# Reshaping a nanobody against a TAPETUM DETERMINANT 1-like protein

A surface made largely of aromatic rings, prolines and short loops poses a mixed chemical problem. A binder has to cover its nonpolar groups without stranding the polar atoms between them, which give up their water when the proteins meet. Such was the site on this target, Protein TAPETUM DETERMINANT 1-like from commelinids, and the binder was a nanobody (VHH). All structures and binding effects here were computed, and experiments would be needed to confirm them.

Target sequence: MAATLNIFLAILLLSITNGAYGESGGVSYIHVSQARTGRSVEGQPEYEVTVSNKYFCAQSNVLVNCFGLNSVKPVDPRVIKPVDAKRCSINEGKPIPALSQVKFTYAWKTPQDFPVVSALEFC

Starting nanobody: QVQLQESGGGLVQAGGSLRLSCAASGSTSSIKLSGWYRQAPGKEREFVATISSSGYTMYADSVKGRFTISRDNAKNTVYLQMNSLKPEDTAVYYCAVFAQPRPSDGEPEAYWGQGTQVTVSS

Structure prediction before any mutation:
Amino acid sequence: MAATLNIFLAILLLSITNGAYGESGGVSYIHVSQARTGRSVEGQPEYEVTVSNKYFCAQSNVLVNCFGLNSVKPVDPRVIKPVDAKRCSINEGKPIPALSQVKFTYAWKTPQDFPVVSALEFC
Amino acid sequence: QVQLQESGGGLVQAGGSLRLSCAASGSTSSIKLSGWYRQAPGKEREFVATISSSGYTMYADSVKGRFTISRDNAKNTVYLQMNSLKPEDTAVYYCAVFAQPRPSDGEPEAYWGQGTQVTVSS
Repeated sequence: MAATLNIFLAILLLSITNGAYGESGGVSYIHVSQARTGRSVEGQPEYEVTVSNKYFCAQSNVLVNCFGLNSVKPVDPRVIKPVDAKRCSINEGKPIPALSQVKFTYAWKTPQDFPVVSALEFC
Repeated sequence: QVQLQESGGGLVQAGGSLRLSCAASGSTSSIKLSGWYRQAPGKEREFVATISSSGYTMYADSVKGRFTISRDNAKNTVYLQMNSLKPEDTAVYYCAVFAQPRPSDGEPEAYWGQGTQVTVSS
């Protein structure tokens, strides 16, 4: 466990904490919830996901983890779209205004979580 | 403690105009954002427009180019000028102001008006 490993661990921790702290104000005020709609698509349950901005500052460039976004039905790419293997953009990066929300539906065997990874606040 | 009084709603023909006013009283120096939201029957309340204390404005896509939000700081009043009104603009319009969160609990503090009805006839 030489200095190189200690530097690597510190860089990793800084990357994680910098990402969280640099975006924590926007991230902490974005609430993601979902519920079954009661419908099925190709035998799979449908879920409605709501991404809400609970703060008075607008939240833009919102990213969530979605891991490719599994769905047997089309999902509106204006609301959620994969940007890499792990993350999806919300609202095409456009601001979600104060106390406003965007919604999408998907259908899959099991529900997926969409944890918020980053956001930019505009006050 | 901010109190809001909306006015200016009413019945108007499609293509017409209305100006909504929202007069704020009380601890108005703490206001960071003012705005208008609307709720049509059977629908969720939706964002219409906001104006920040620095003058930055934001509009819903459905109203861009037709609605203008403005503020008169001397009167502590926020206006929504609504032009080229359409029947789908029919809703109760709510004024909202957002104050700096209190340090004790950190929760954003929003104050809402009672709502003013706007009805656009076809």

Residues are numbered sequentially along each chain, not by an antibody scheme. In the starting model, binder K32 and L33 in CDR1 and F98 and P101 in CDR3 gathered around target F56. Binder F98 also met target L99, while binder P108 lay against target Y29 and Y55. From the framework, Y37 hydrogen-bonded to the backbone of target A98, F47 rested on target P97, and E44 and D61 formed salt bridges with target K103 and K94, respectively. Each mutant was built on the best design so far and compared with it.

1. M58W, in CDR2, was predicted to make the nanobody bind far worse. The methionine had fitted against target A58, P95 and P97, whereas the tryptophan mutant could not be placed reliably on the target. A flexible chain may have suited this spot better than a large, rigid indole, though there were no dependable new contacts to check. The starting design was kept.

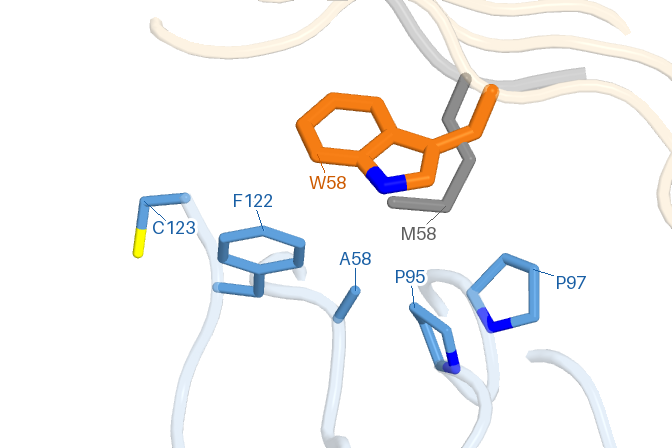
Binder M58W near target A58, P95, P97, F122 and C123, with the old side chain gray, the new one orange and target residues blue. Dashes in these pictures mark polar contacts in a single prediction; the text follows the consensus of the predictions, so the two can differ.

2. The modelled interface after E109L, in CDR3, was plausibly more stable. Neither glutamate nor leucine touched the target consistently, so contacts did not explain the gain. Removing a charge could have acted indirectly, perhaps through the shape of the loop. This mutant became the best design so far.

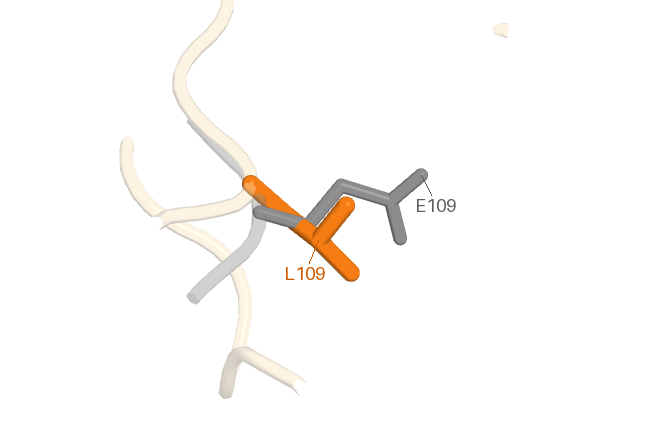
Binder E109L, with no target residue close enough to be drawn.

3. Predicted binding with K32R, in CDR1, was improved. Both side chains lay against target F56. Arginine keeps the positive charge of lysine but spreads it over a flat guanidinium group, which may have made a better partner for the aromatic ring. K32R was carried forward with E109L.

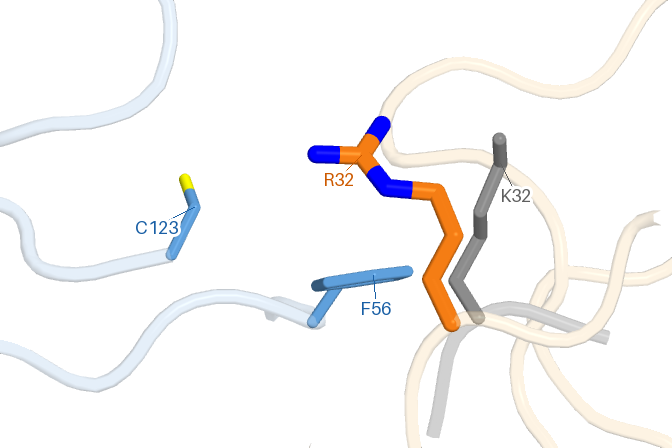
Binder K32R beside target F56 and C123.

4. S52R in CDR2 and A110D in CDR3 together were predicted to make the nanobody bind better. The serine had made no lasting contact, but the arginine hydrogen-bonded to the backbone of target F56 and F122 and leaned on C123. Binder position 110 had no steady partner before or after. Elsewhere, binder E107 gained a hydrogen bond to target Y29 and contact with Y55, and binder P108 met target F56. Binder E44 lost its hydrogen bond to target Q101, and binder P101 let go of target Y55. Arginine's reach and hydrogen-bond donors suit exposed backbone carbonyls, a plausible source of the gain, but the two substitutions were not introduced separately. Both entered the best design so far.

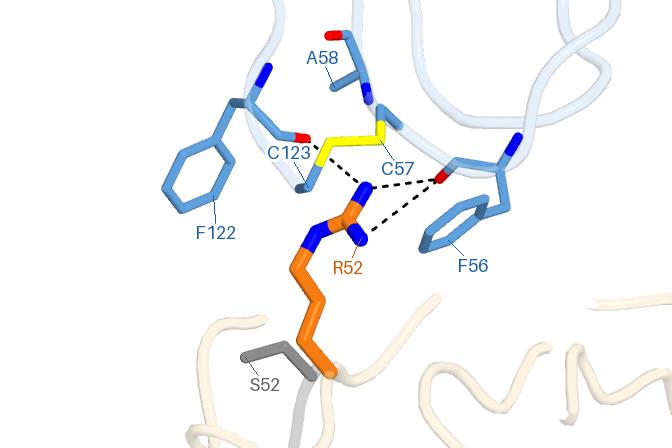
Binder S52R among target F56, C57, A58, F122 and C123.

5. After Y56T, in the binder's CDR2, the computed interface was plausibly less stable. The tyrosine had rested against target F122, and threonine kept no regular contact. The short side chain probably could not span the gap that the ring had filled. The tyrosine stayed.

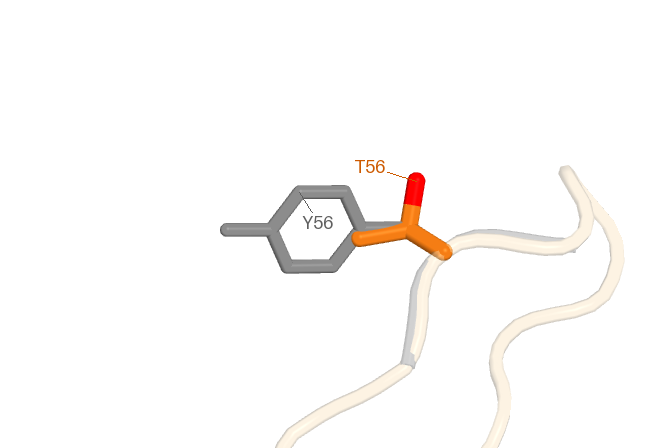
Binder Y56T, with the old binder laid onto the new pose and no target residue near enough to draw.

6. With F98V and P108L, both in CDR3, predicted binding was impaired. Valine still touched target F56 and L99, as phenylalanine had, and leucine reached target Y29 and Y55 as well as the proline's partner, F56. Other contacts appeared, including a hydrogen bond from the backbone of binder G106 to target Y29. However, binder M58 lost target P95 and P97, and binder F47 lost target S100. The gains near CDR3 may have come at the expense of the fit elsewhere. Neither substitution could be blamed alone, and neither was kept.

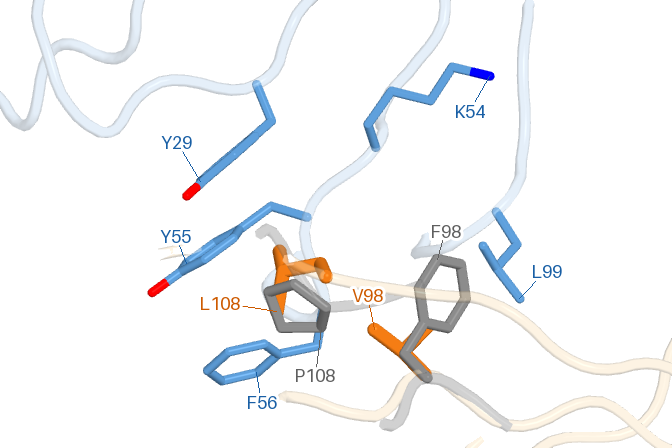
Binder F98V and P108L with target Y29, K54, Y55, F56 and L99, the old binder laid onto the new pose.

7. Y56R was predicted to make the nanobody bind far worse. Arginine preserved the tyrosine's contact with target F122, and it also touched C123 and hydrogen-bonded to its backbone. Although further contacts formed elsewhere, binder R52 lost its hydrogen bond to the backbone of target F122, and binder M58 lost target P95. Two arginines may have repelled each other while competing for the same stretch of backbone, so that a new bond cost an existing one. The mutant was set aside.

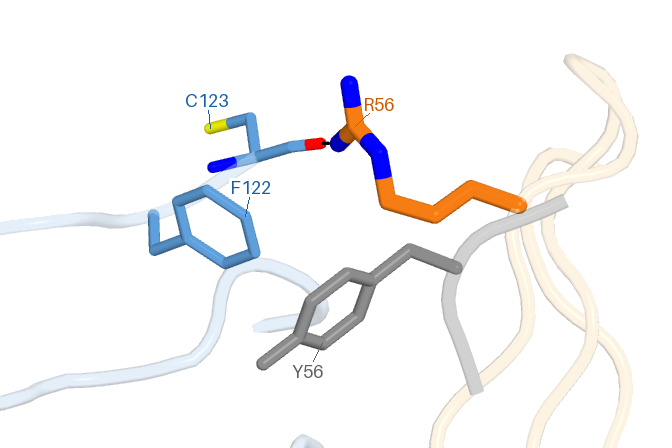
Binder Y56R beside target F122 and C123.

8. The modelled interface after L33Q and R52G was plausibly much less stable. Leucine had sat against target F56, while glutamine only grazed F56, C57 and A98. Glycine retained none of the arginine's backbone hydrogen bonds or its contact with target C123. The nanobody shifted, regaining the bond from its E44 to target Q101 but losing others, including that from its E107 to target Y29. Removing a nonpolar contact and a polar anchor together probably loosened the pose, in unknown shares. Both substitutions were dropped.

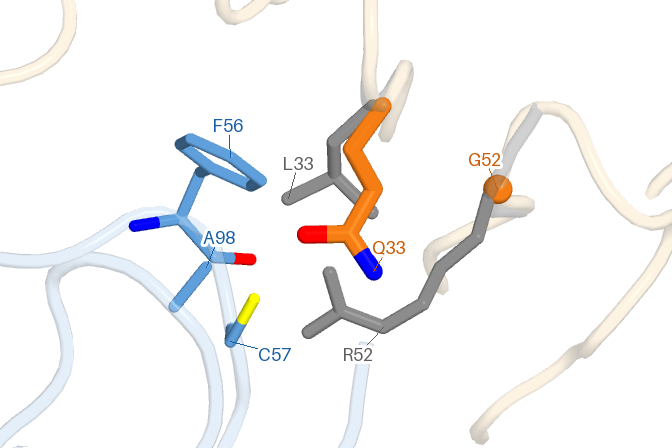
Binder R52G and L33Q with target F56, C57 and A98, the old binder laid onto the new pose.

9. Predicted binding with Y56W and P108R was severely impaired. Tryptophan still lay against target F122, but arginine lost the proline's contact with target F56, and the neighbouring binder E107 came away from target Y29 and Y55. Proline restricts the backbone and may have held this part of CDR3 in position, although the larger ring at binder position 56 could also have contributed. The best design so far was unchanged.

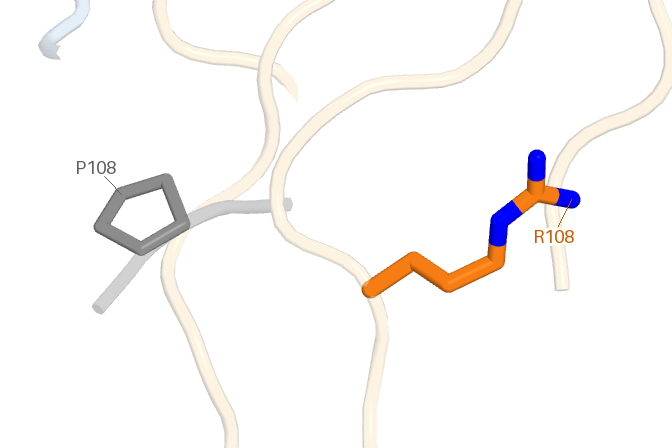
Binder P108R, with the old binder laid onto the new pose and no target residue within drawing distance.

10. R52W was predicted to make the nanobody bind far worse. Tryptophan touched target F122 and C123 and hydrogen-bonded to the C123 backbone, but the arginine's bonds to the backbone of target F56 and F122 were gone. In CDR3, E107 also lost target Y29 and Y55, and P108 lost target F56. This single substitution suggested that the arginine's particular donors and reach mattered, and that bulk could not replace them. Binder R52 was retained.

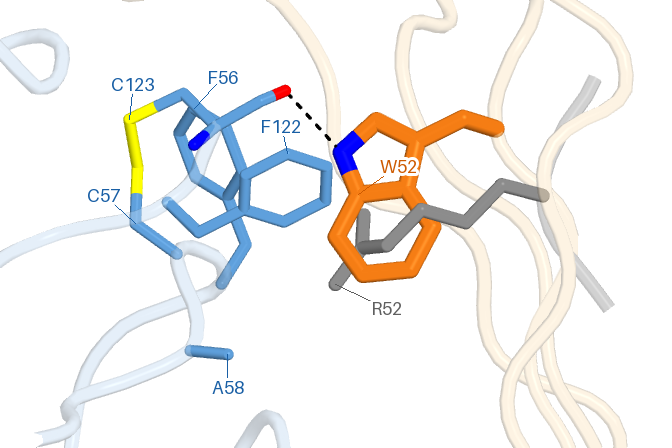
Binder R52W among target F56, C57, A58, F122 and C123.

11. After Y56S and F98V, the computed interface was plausibly less stable. Serine gave up the tyrosine's contact with target F122 and only brushed C123, while valine kept target F56 and L99. Binder L33 and D110 picked up target A98 and L99, respectively, but binder F47, M58 and E107 each lost a contact. Replacing two rings with small side chains probably left the nonpolar surface less well covered, though their separate costs were unknown. Neither substitution was carried forward.

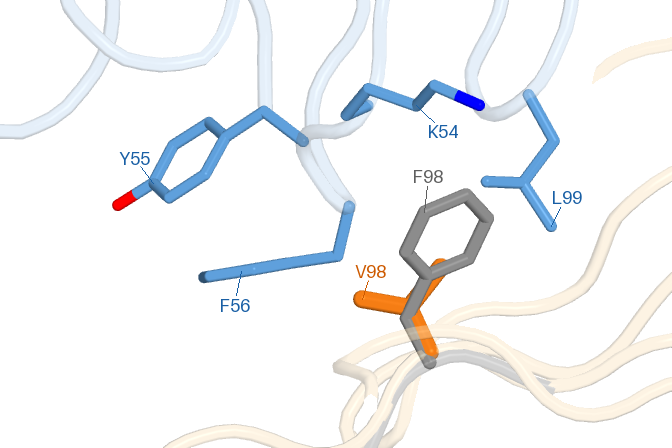
Binder F98V with target K54, Y55, F56 and L99, the old binder laid onto the new pose.

12. With E107L, in CDR3, predicted binding was impaired. Glutamate had hydrogen-bonded to target Y29 and lain along Y55, and leucine did neither. Binder P101 and P108 took up contact with target Y55, while binder M58 lost target P97. A carboxylate can accept a hydrogen bond from a tyrosine hydroxyl and leucine cannot, which may explain why a nonpolar residue fared worse even beside aromatic rings. The glutamate stayed.

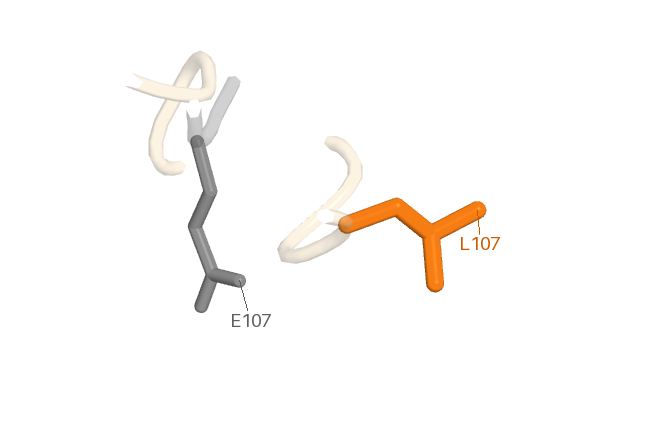
Binder E107L, with the old binder laid onto the new pose and no target residue close enough to show.

13. Y56S together with R102L, in CDR3, was predicted to make the nanobody bind far worse. Serine only skimmed target F122, where the tyrosine had rested, and binder position 102 had no persistent contact as either residue. Binder E107 lost target Y29 and Y55. The drop was larger than in the other mutant containing Y56S, hinting that binder R102 supported CDR3 indirectly, but neither substitution was tested alone. The pair was discarded.

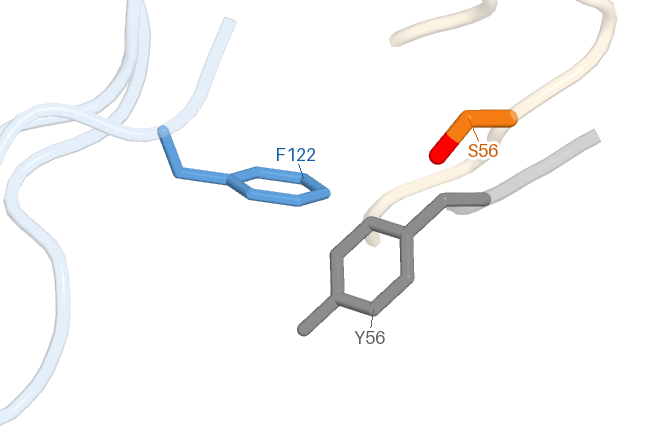
Binder Y56S beside target F122.

14. The modelled interface after R32T and F98E was plausibly much less stable. Both original residues had touched target F56, and the phenylalanine had also covered target L99. No trustworthy pose emerged for the mutant, so its contacts could not be read. Burying a carboxylate against nonpolar groups is costly, and threonine lacks arginine's reach, so either substitution or both could have been responsible. Neither was kept.

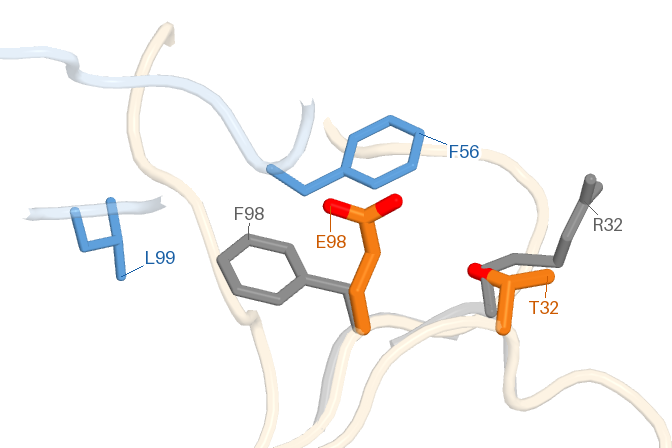
Binder F98E and R32T with target F56 and L99, the mutant laid onto the earlier design's pose.

15. Predicted binding with E107K was impaired. Lysine lost the glutamate's hydrogen bond to target Y29 and its contact with Y55, and a restored bond between binder E44 and target Q101 did not compensate. Since leucine had lost the same contacts, the missing carboxylate was a simpler explanation than the added positive charge. Binder E107 was retained.

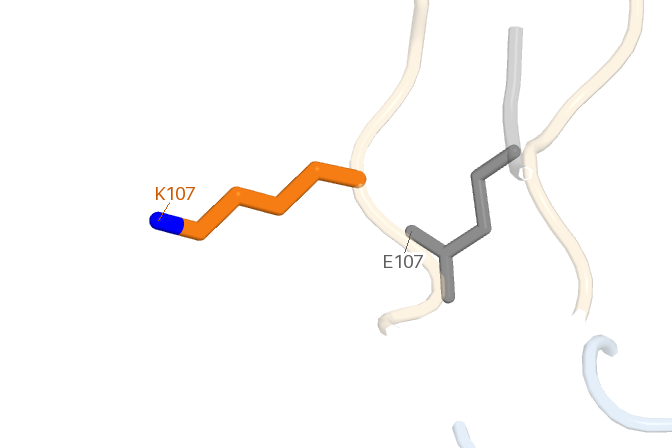
Binder E107K, with the old binder laid onto the new pose and no target residue near enough to draw.

16. Y56L was predicted to make the nanobody bind worse. Leucine touched target F122 just as tyrosine had, so the contacts alone did not explain the difference. The tyrosine's flat ring may have matched the phenylalanine more closely than a branched aliphatic chain could. The substitution was not kept.

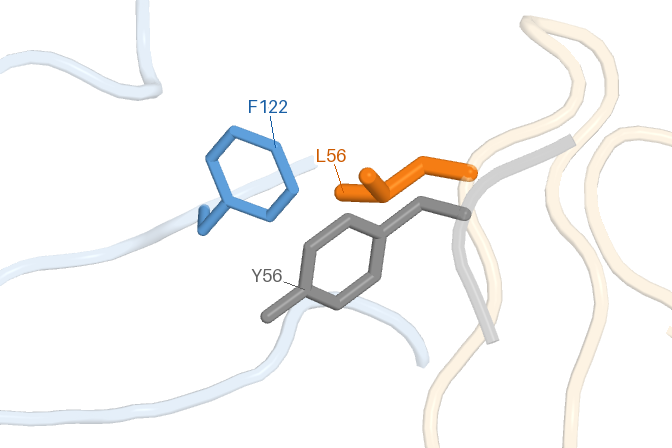
Binder Y56L beside target F122.

The best design overall was mutant 4, carrying K32R, S52R, E109L and A110D. It was predicted to bind far better than the starting nanobody, and its interface was modelled with confidence.

Final nanobody: QVQLQESGGGLVQAGGSLRLSCAASGSTSSIRLSGWYRQAPGKEREFVATIRSSGYTMYADSVKGRFTISRDNAKNTVYLQMNSLKPEDTAVYYCAVFAQPRPSDGEPLDYWGQGTQVTVSS

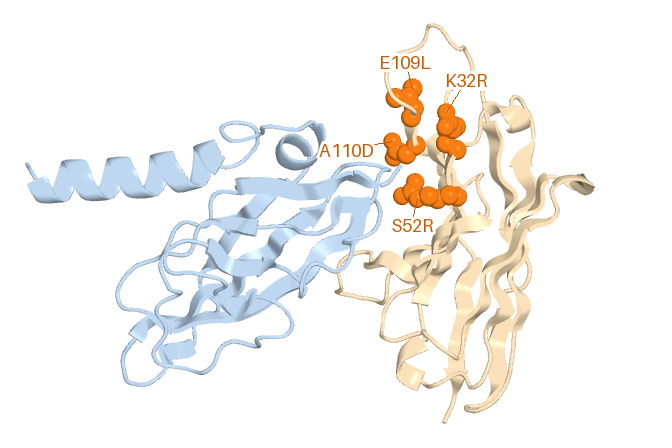
The whole final complex, with the target pale blue, the binder pale orange and the side chains that differ from the start as orange spheres.

For this target, the predictions favored close nonpolar packing joined to well-placed hydrogen bonds. Target F56 was surrounded by binder R32, L33, F98 and P108, with arginine preferred to lysine at position 32. Target F122 was best served by tyrosine at binder position 56, and the flexible binder M58 spanned target A58, P95, P97 and F122. The polar anchors were a long donor, binder R52, for the backbone of target F56 and F122, and an acceptor, binder E107, for target Y29. Framework residues Y37, F47 and W112 covered the target from P97 to S100, and binder E44 paired with target K103, though none of these was varied. Leucine was favored over glutamate at binder position 109 without any steady contact.

The predictions disfavored tryptophan at binder position 52 or 58, threonine, leucine or arginine at 56, and leucine or lysine at 107. Replacing binder L33, F98, R102 or P108 also went with weaker predicted binding, but was tried only in pairs, which makes that warning less certain. Extra contacts were no guarantee of a predicted gain, particularly when they disturbed those of binder R52, M58 or E107.